Nanobody design against an Immunity protein 35 domain-containing protein from Bacteroidota

Target sequence: MITVEQARDIALAELARALPKYDFVLLDDETVTMPYGWIFWYNTRKYLETGDIMASTPGNAPFVVERSDGRIHYLPTGVPFPEALRKVERIIEAR

Starting nanobody, numbered sequentially along the chain: EVQLVESGGGLVQAGGSLRLSCVASGITLSNTGLAWYRQPPGNERDWVATILGKRTFYADSVKGRFTVSRDNAKNTLYLQMNSLEPEDTATYYCWDYLERIWGQGTLVTVSS

Computed backbone of the complex, before any changes:
């Protein structure tokens, strides 16, 4: 089991690992707690600090950090939200 | 005990509007995700809309016609339904992603 602080560190590391071209930051006030982990959203620092829509990146897939071991699951963005979430939940439940 | 109670359903003519409410008790809505689902007669429940923090998500069939919102001071979830069609006839349920509970439902009937 991990803490929310550990999950946040994992999420920050994932942004740096997977998306280094952009200066992405977590949108901390939008983090959602679930029984199985946390859903994180992100965008560019410039967008967060300025509100400039031209700095915002579209199609940022949110991701879950699992409570049990910190494994990361991206939510698919091309489907209805509950379908995206259910796909991730089925993977987590199977483990 | 955590409960969700829907209200505001009724009979409305096509093209009309209704506002549904879901009042929560035993929980604080500000830190959870909430959704509206609907169950047409003789069919399974279909997703309608979700509000999760500041984000809203809609099924394609209702986008532009329905608006989900939340009043945290009243612990109440709303669904504003405009330009109603007969295909919108269903029992509407609210759902709490954290507690994984359903409300009792409120019936909406849209006549042609």
């Amino acid at each position: 089991m991990i803490t929310v602080e550990q999950a946040r560190d994992i999420a920050l590391a994932e942004l740096a690992r997977a998306l280094p071209k952009y200066d992405f930051v977590l949108l901390d006030d939008e983090t959602v707690t679930m029984p199985y982990g946390w859903i994180f959203w992100y965008n560019t620092r410039k967008y967060l600090e300025t509100g400039d829509i031209m700095a915002s990146t579209p199609g940022n897939a949110p991701f879950v950090v699992e409570r049990s071991d910190g494994r990361i699951h991206y939510l698919p963005t091309g489907v209805p939200f509950p379908e995206a979430l259910r796909k991730v939940e089925r993977i987590i439940e199977a483990r | 005990e955590v409960q969700l109670v829907e209200s505001g359903g009724g009979l409305v003519q096509a093209g009309g509007s209704l506002r549904l409410s879901c009042v929560a008790s035993g929980i604080t809505l500000s830190n959870t995700g909430l959704a509206w689902y609907r169950q047409p007669p003789g069919n399974e429940r279909d997703w309608v809309a979700t509000i999760l923090g500041k984000r809203t998500f809609y099924a394609d069939s209702v986008k532009g016609r329905f608006t989900v919102s939340r009043d945290n001071a009243k612990n109440t979830l709303y669904l504003q339904m405009n330009s109603l069609e007969p295909e919108d006839t269903a029992t509407y349920y609210c759902w709490d992603y954290l507690e994984r509970i359903w409300g009792q439902g409120t019936l909406v009937t849209v006549s042609s």

All structures and effects on binding here are computed predictions, and none has been measured.

Round 1. The predicted effect of Lys54Asn on binding is essentially null. The edit trades a positive charge in the nanobody's CDR2 for a short neutral amide. Neither version settles into a reliable position on the target, so there are no contacts to compare, and Lys54 stays.

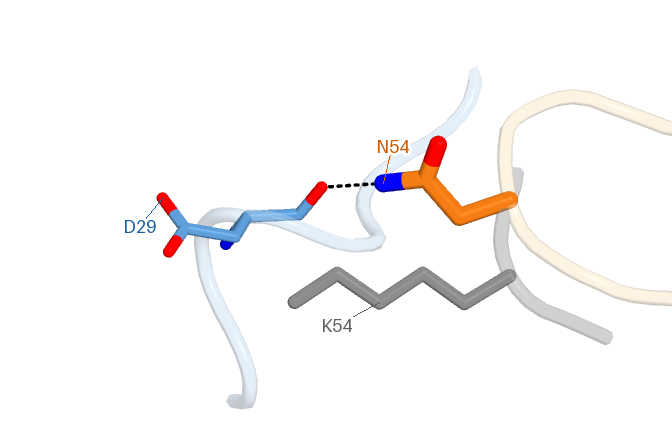
Lys54Asn with target Asp29, showing the old side chain in gray, the new one in orange and target residues in blue. These views use one predicted model apiece and draw its polar contacts as dashes; only those that persist from model to model count as bonds in the text.

Round 2. Tyr97Asn, in CDR3, probably makes little difference to binding. Asn97 grazes target Met34 and Glu89, but the starting design has no dependable placement, so what the tyrosine ring was doing is unknown. The edit is not kept.

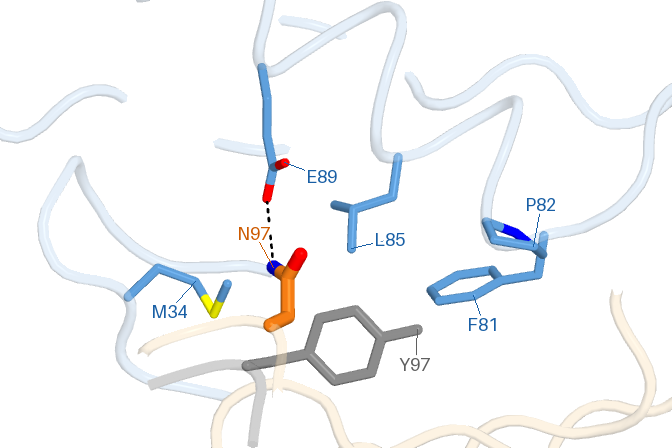
Tyr97Asn with target Met34, Phe81, Pro82, Leu85 and Glu89.

Round 3. The predicted binding outlook for Gly33Ala is positive. The nanobody now takes up a defined position, with Ala33 of CDR1 lightly touching target Val32. That contact is small, so the methyl group may also help by restricting a backbone that glycine leaves flexible. This becomes the best design so far.

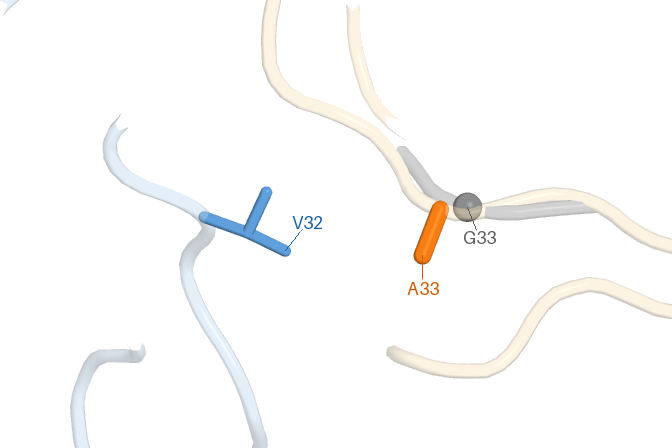
Gly33Ala with target Val32.

Round 4. With Arg55Asn, binding drops sharply, per the model. Arg55, in CDR2, forms a salt bridge with target Glu30 and lies against target Trp41. Asparagine has neither the charge nor the reach to do the same, which may be why the complex loses its defined arrangement. Arg55 stays.

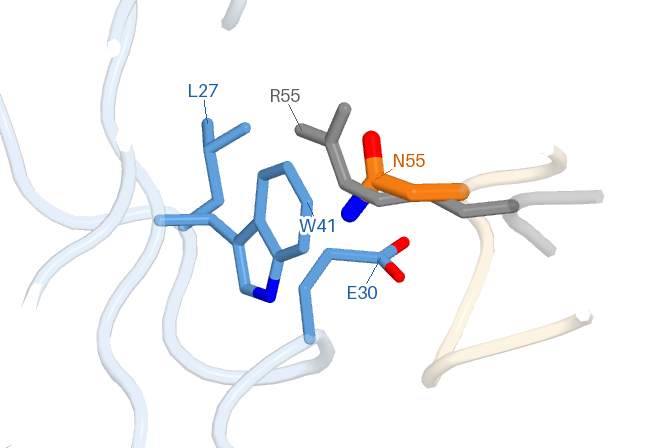
Arg55Asn with target Leu27, Glu30 and Trp41.

Round 5. The predicted effect of Leu52Tyr is strongly unfavorable. Leu52, in CDR2, sits against a hydrophobic patch formed by target Val32, Trp41 and Phe81. With tyrosine there, the nanobody has no reliable placement. The long ring and its polar tip plausibly fit this patch poorly, and the edit is dropped.

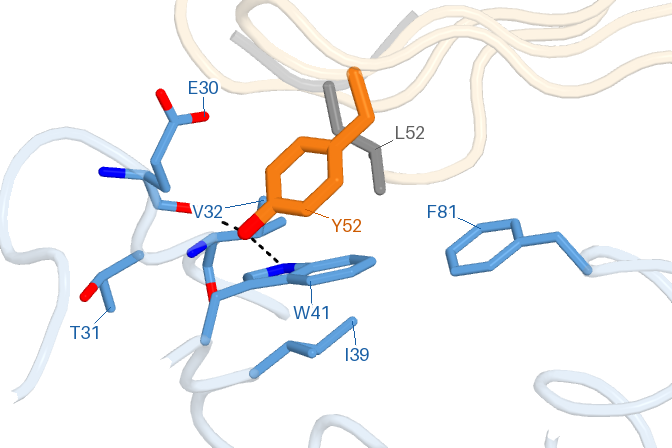
Leu52Tyr with target residues including Val32, Trp41 and Phe81.

Round 6. Tyr97Phe probably impairs binding severely. In the best design so far, Tyr97 rests on target Met34 and Leu85, while the phenylalanine version has no settled position. Only a hydroxyl is removed, and no hydrogen bond to the target is seen for it, so the contacts do not explain the loss. Tyr97 stays.

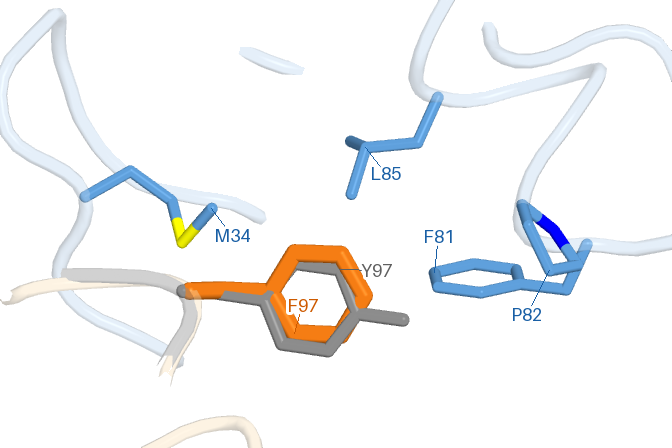
Tyr97Phe with target Met34, Phe81, Pro82 and Leu85.

Round 7. For Ala33Met with Leu98Thr, the predicted binding outlook is negative. Ala33 only brushes target Val32, whereas Leu98, in CDR3, covers target Thr33, Met34 and Pro35. The variant's placement is uncertain. Methionine may crowd the interface, or threonine may offer too little nonpolar surface, but the pair cannot be separated. Neither is kept.

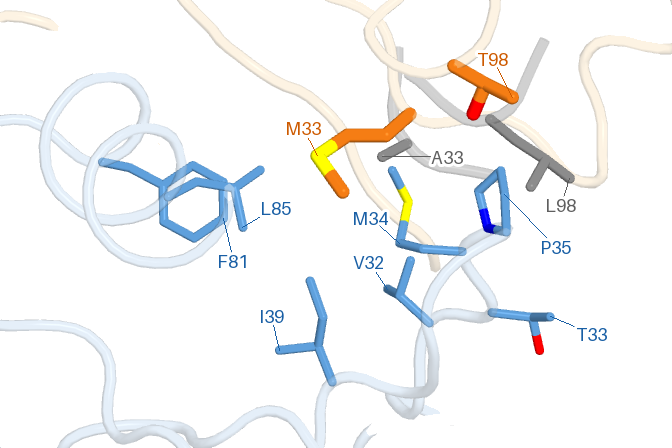
Ala33Met and Leu98Thr with target residues including Val32, Thr33, Met34 and Pro35.

Round 8. With Arg55Ser and Arg100Pro, modelled binding falls steeply. No defined complex remains. Serine cannot reproduce the contacts of Arg55 with target Glu30 and Trp41, which fits round 4. Arg100, in CDR3, only skims target Pro35 and Tyr36, though proline could also distort that loop. Both arginines stay.

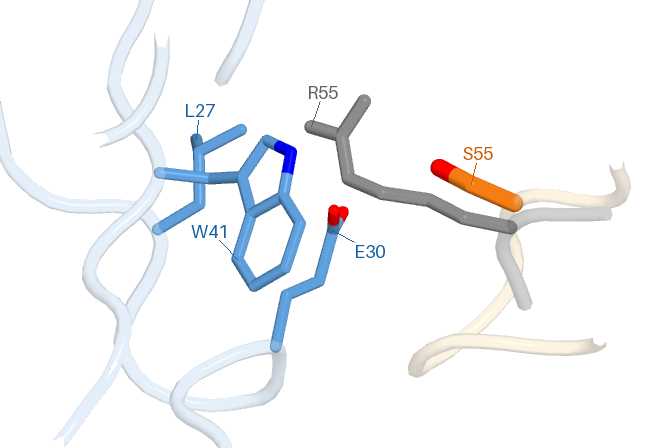
Arg55Ser, with the variant laid onto the earlier design's pose, beside target Leu27, Glu30 and Trp41.

Round 9. The predicted effect of Thr28Ser with Leu52Pro is strongly favorable. Position 28, in CDR1, has no persistent target contact before or after. Pro52 keeps leucine's contacts with target Trp41 and Phe81 but gives up Val32. Elsewhere, nanobody Asn31 gains a backbone-to-backbone hydrogen bond with target Thr33, and nanobody Lys54 comes to rest on target Glu30. A compact, rigid proline may let the loops seat more closely, although neither edit is tested alone. Both enter the best design so far.

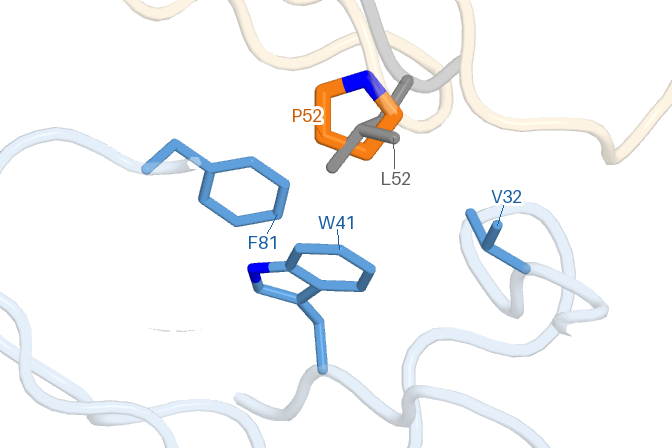
Leu52Pro with target Val32, Trp41 and Phe81.

Round 10. Tyr97Arg probably weakens binding greatly. Tyrosine's packing against target Met34 and Leu85 gives way to an uncertain placement of the whole nanobody. A flexible, charged side chain is presumably a poor substitute for the ring on these nonpolar residues, though round 6 shows that a ring alone is not enough. Tyr97 stays.

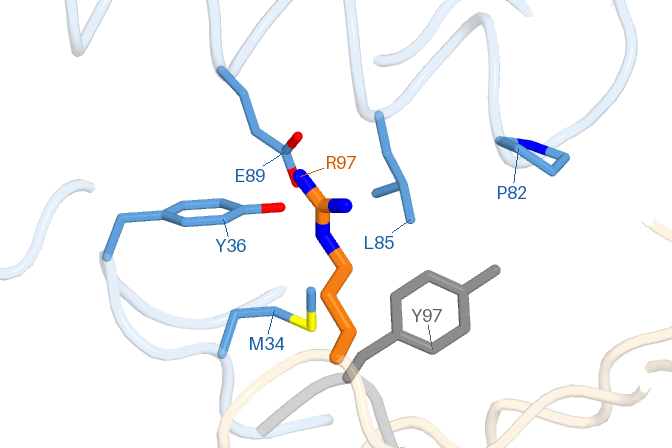
Tyr97Arg, with the variant laid onto the earlier design's pose, beside target Met34, Tyr36, Pro82, Leu85 and Glu89.

Round 11. For Asn31Lys with Leu98Arg, the predicted binding outlook is strongly negative. Lys31 loses the backbone hydrogen bond to target Thr33 and only grazes Val32 and Thr33. Arg98 keeps target Thr33 but leaves Met34 and Pro35, and nanobody Arg100 also loses its packing on Pro35. Either long, charged side chain could be unseating the loops from this uncharged stretch, and both edits are dropped.

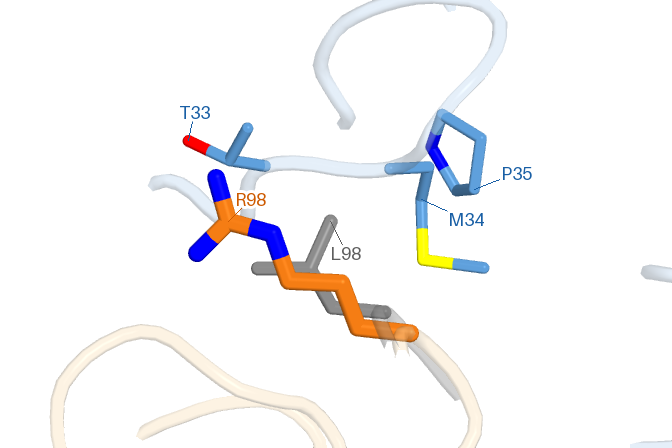
Leu98Arg with target Thr33, Met34 and Pro35.

Round 12. With Phe57Leu, binding drops sharply, per the model. Both residues, at this CDR2 position, contact target Phe81, but nanobody Lys54 loses its contact with target Glu30. The broad aromatic face may support the loop against Phe81 in a way that leucine cannot. Phe57 stays.

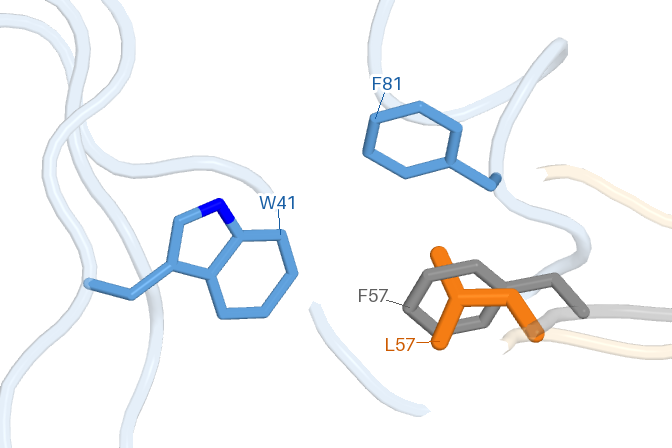
Phe57Leu with target Trp41 and Phe81.

Round 13. The predicted effect of Pro52Gln is strongly unfavorable. Pro52 lies against target Trp41 and Phe81, and with glutamine the complex is no longer well defined. Taken with the leucine and tyrosine versions, this suggests a site suited to a modestly sized, wholly nonpolar residue. Pro52 stays.

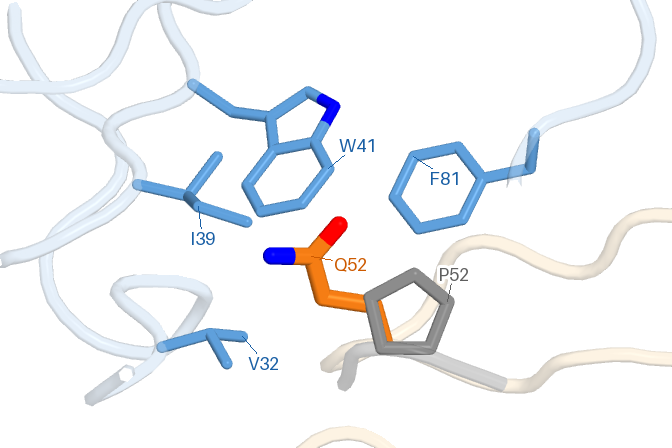
Pro52Gln, with the variant laid onto the earlier design's pose, beside target Val32, Ile39, Trp41 and Phe81.

Round 14. Asn31Glu with Arg55Tyr probably impairs binding severely. The nanobody loses its defined position, and with it the bond from Asn31 to target Thr33 and the contacts of Arg55 with target Glu30 and Trp41. Tyrosine cannot form the salt bridge, and Glu31 adds negative charge near an acidic part of the target. Either could contribute, and neither is kept.

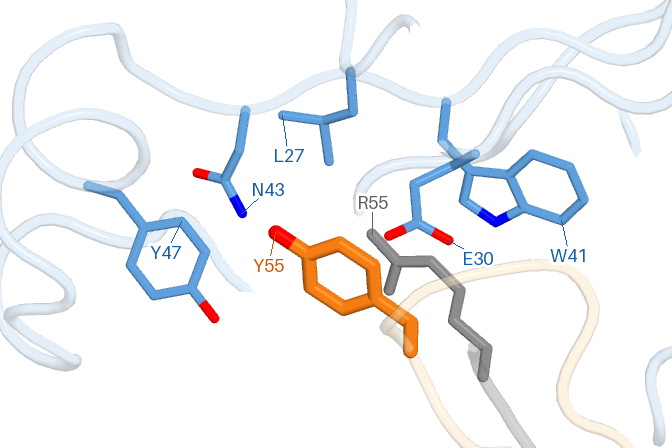
Arg55Tyr with target residues including Leu27, Glu30 and Trp41.

Round 15. For Asn31Gly with Tyr97Phe, the predicted binding outlook is strongly negative. Gly31 keeps the backbone bond to target Thr33, and Phe97 still lies on target Met34 and Leu85, so the contacts offer no explanation. Tyr97Phe alone fares similarly in round 6, but glycine's flexibility may also matter here. Both edits are dropped.

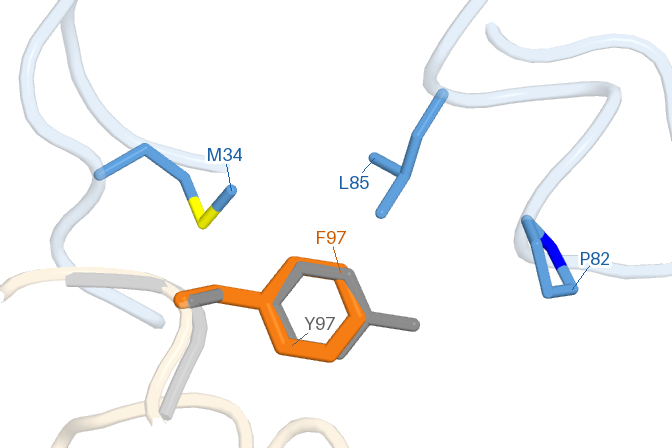
Tyr97Phe with target Met34, Pro82 and Leu85.

Round 16. With Thr32Val, modelled binding rises. The edit replaces a hydroxyl in CDR1 with a methyl group while keeping the branched shape. Both residues make only light contact with the target's Val32, so no new contact accounts for the gain, though a nonpolar side chain may suit that neighbor better. This becomes the best design so far.

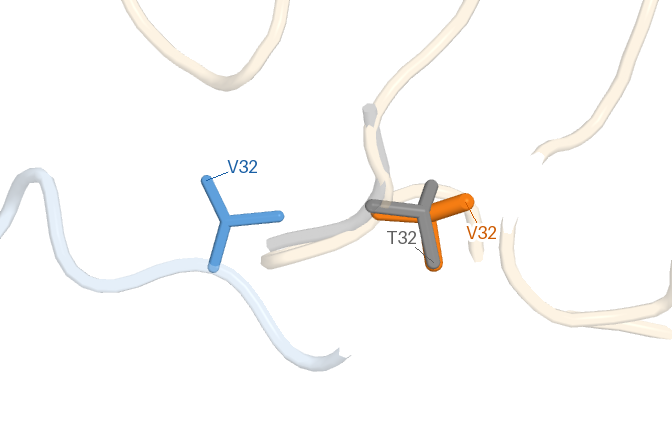
Nanobody Thr32Val with target Val32.

Round 17. The predicted effect of Gly53Lys with Phe57Asp, both in CDR2, is unfavorable. Gly53 only brushes target Val32, while Lys53 lies against target Asp29 and Glu30 and hydrogen-bonds to the Asp29 backbone. Asp57 still contacts target Phe81 and adds a bond to its backbone. However, nanobody Lys54 loses its packing on target Glu30, and nanobody Arg100 its packing on target Pro35. The new bonds apparently do not offset these losses and the missing aromatic ring. Neither edit is kept.

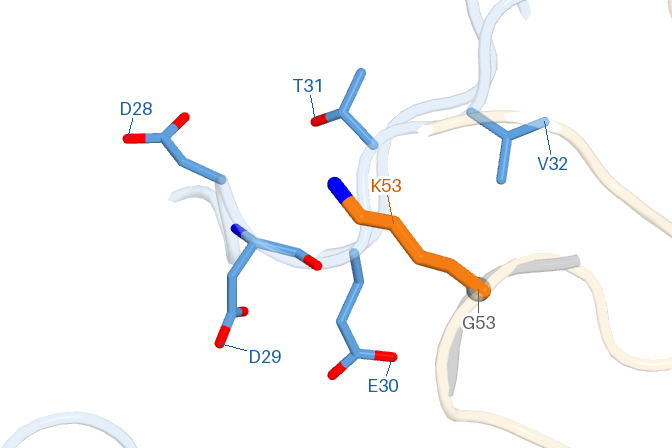
Gly53Lys with target residues including Asp29, Glu30 and Val32.

Round 18. Ala33Phe probably weakens binding greatly. Ala33 lightly touches target Val32 and Met34, whereas the ring presses on target Met34, Phe81 and Leu85. Meanwhile the nanobody loses the backbone bond from Asn31 to target Thr33, along with the packing of Lys54 on Glu30 and Tyr97 on Met34. The bulky side chain seems to wedge the surrounding loops off the target, and Ala33 stays.

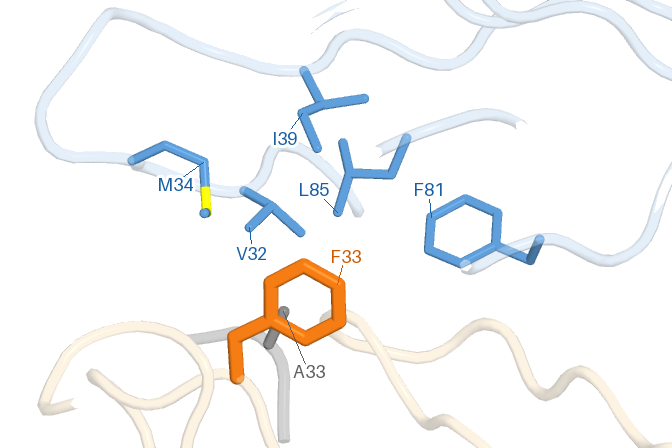
Ala33Phe with target Val32, Met34, Ile39, Phe81 and Leu85.

Round 19. The predicted binding outlook for Asn31Gln is neutral. Both residues make the backbone-to-backbone bond with target Thr33. Asn31 also bonds to the backbone of target Thr31, while the longer Gln31 reaches that of target Asp28 instead. One hydrogen bond appears to substitute for the other, and Asn31 stays.

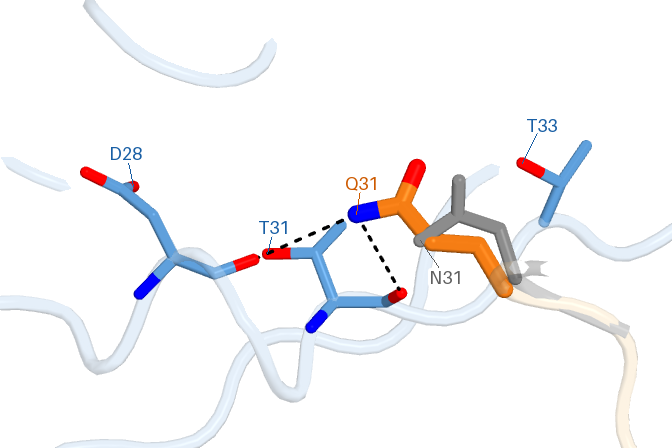
Asn31Gln with target Asp28, Thr31 and Thr33.

The best design overall is the one from round 16, carrying Thr28Ser, Thr32Val, Gly33Ala and Leu52Pro. It is predicted to bind far better than the starting nanobody, with a confidently modelled interface.

Final sequence: EVQLVESGGGLVQAGGSLRLSCVASGISLSNVALAWYRQPPGNERDWVATIPGKRTFYADSVKGRFTVSRDNAKNTLYLQMNSLEPEDTATYYCWDYLERIWGQGTLVTVSS

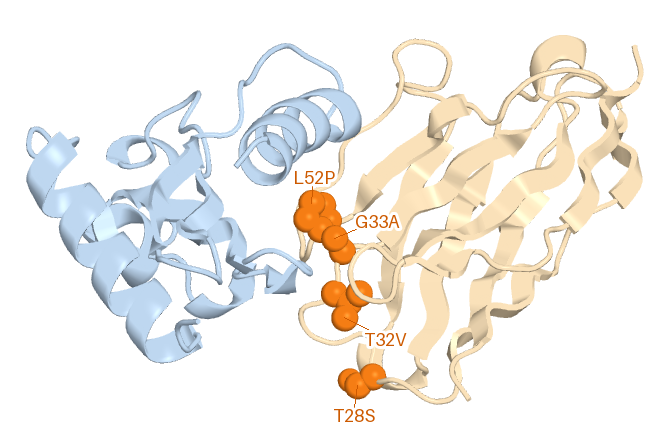
The whole final complex, with the target in pale blue, the nanobody in pale orange and the side chains that differ from the start as orange spheres.

On this target, the predictions favor close nonpolar packing with positive charge at one edge. The target's Trp41 and Phe81 suit a compact nonpolar residue at nanobody position 52, with proline in the best design, and Phe81 suits an aromatic ring at 57. Nanobody Thr50 also contacts Phe81, and framework Trp47 covers target Pro80 and Pro82, though neither is varied. At the acidic edge, nanobody Arg55 pairs with target Glu30 while lying on Trp41, and every variant that replaces it is predicted to bind far worse. Nanobody Lys54 adds a salt bridge to target Asp29.

In CDR3, the predictions favor tyrosine at 97 against target Met34 and Leu85, and keeping Leu98 over target Thr33 to Pro35, with Arg100 also on Pro35. In CDR1, they favor a neutral amide at 31, whose backbone pairs with target Thr33, followed by valine at 32 and a small alanine at 33. They disfavor bulk at 33, large or polar residues at 52, loss of the Arg55 charge, and phenylalanine or arginine at 97. They also disfavor edits that add local contacts while pulling the neighboring loops off the target.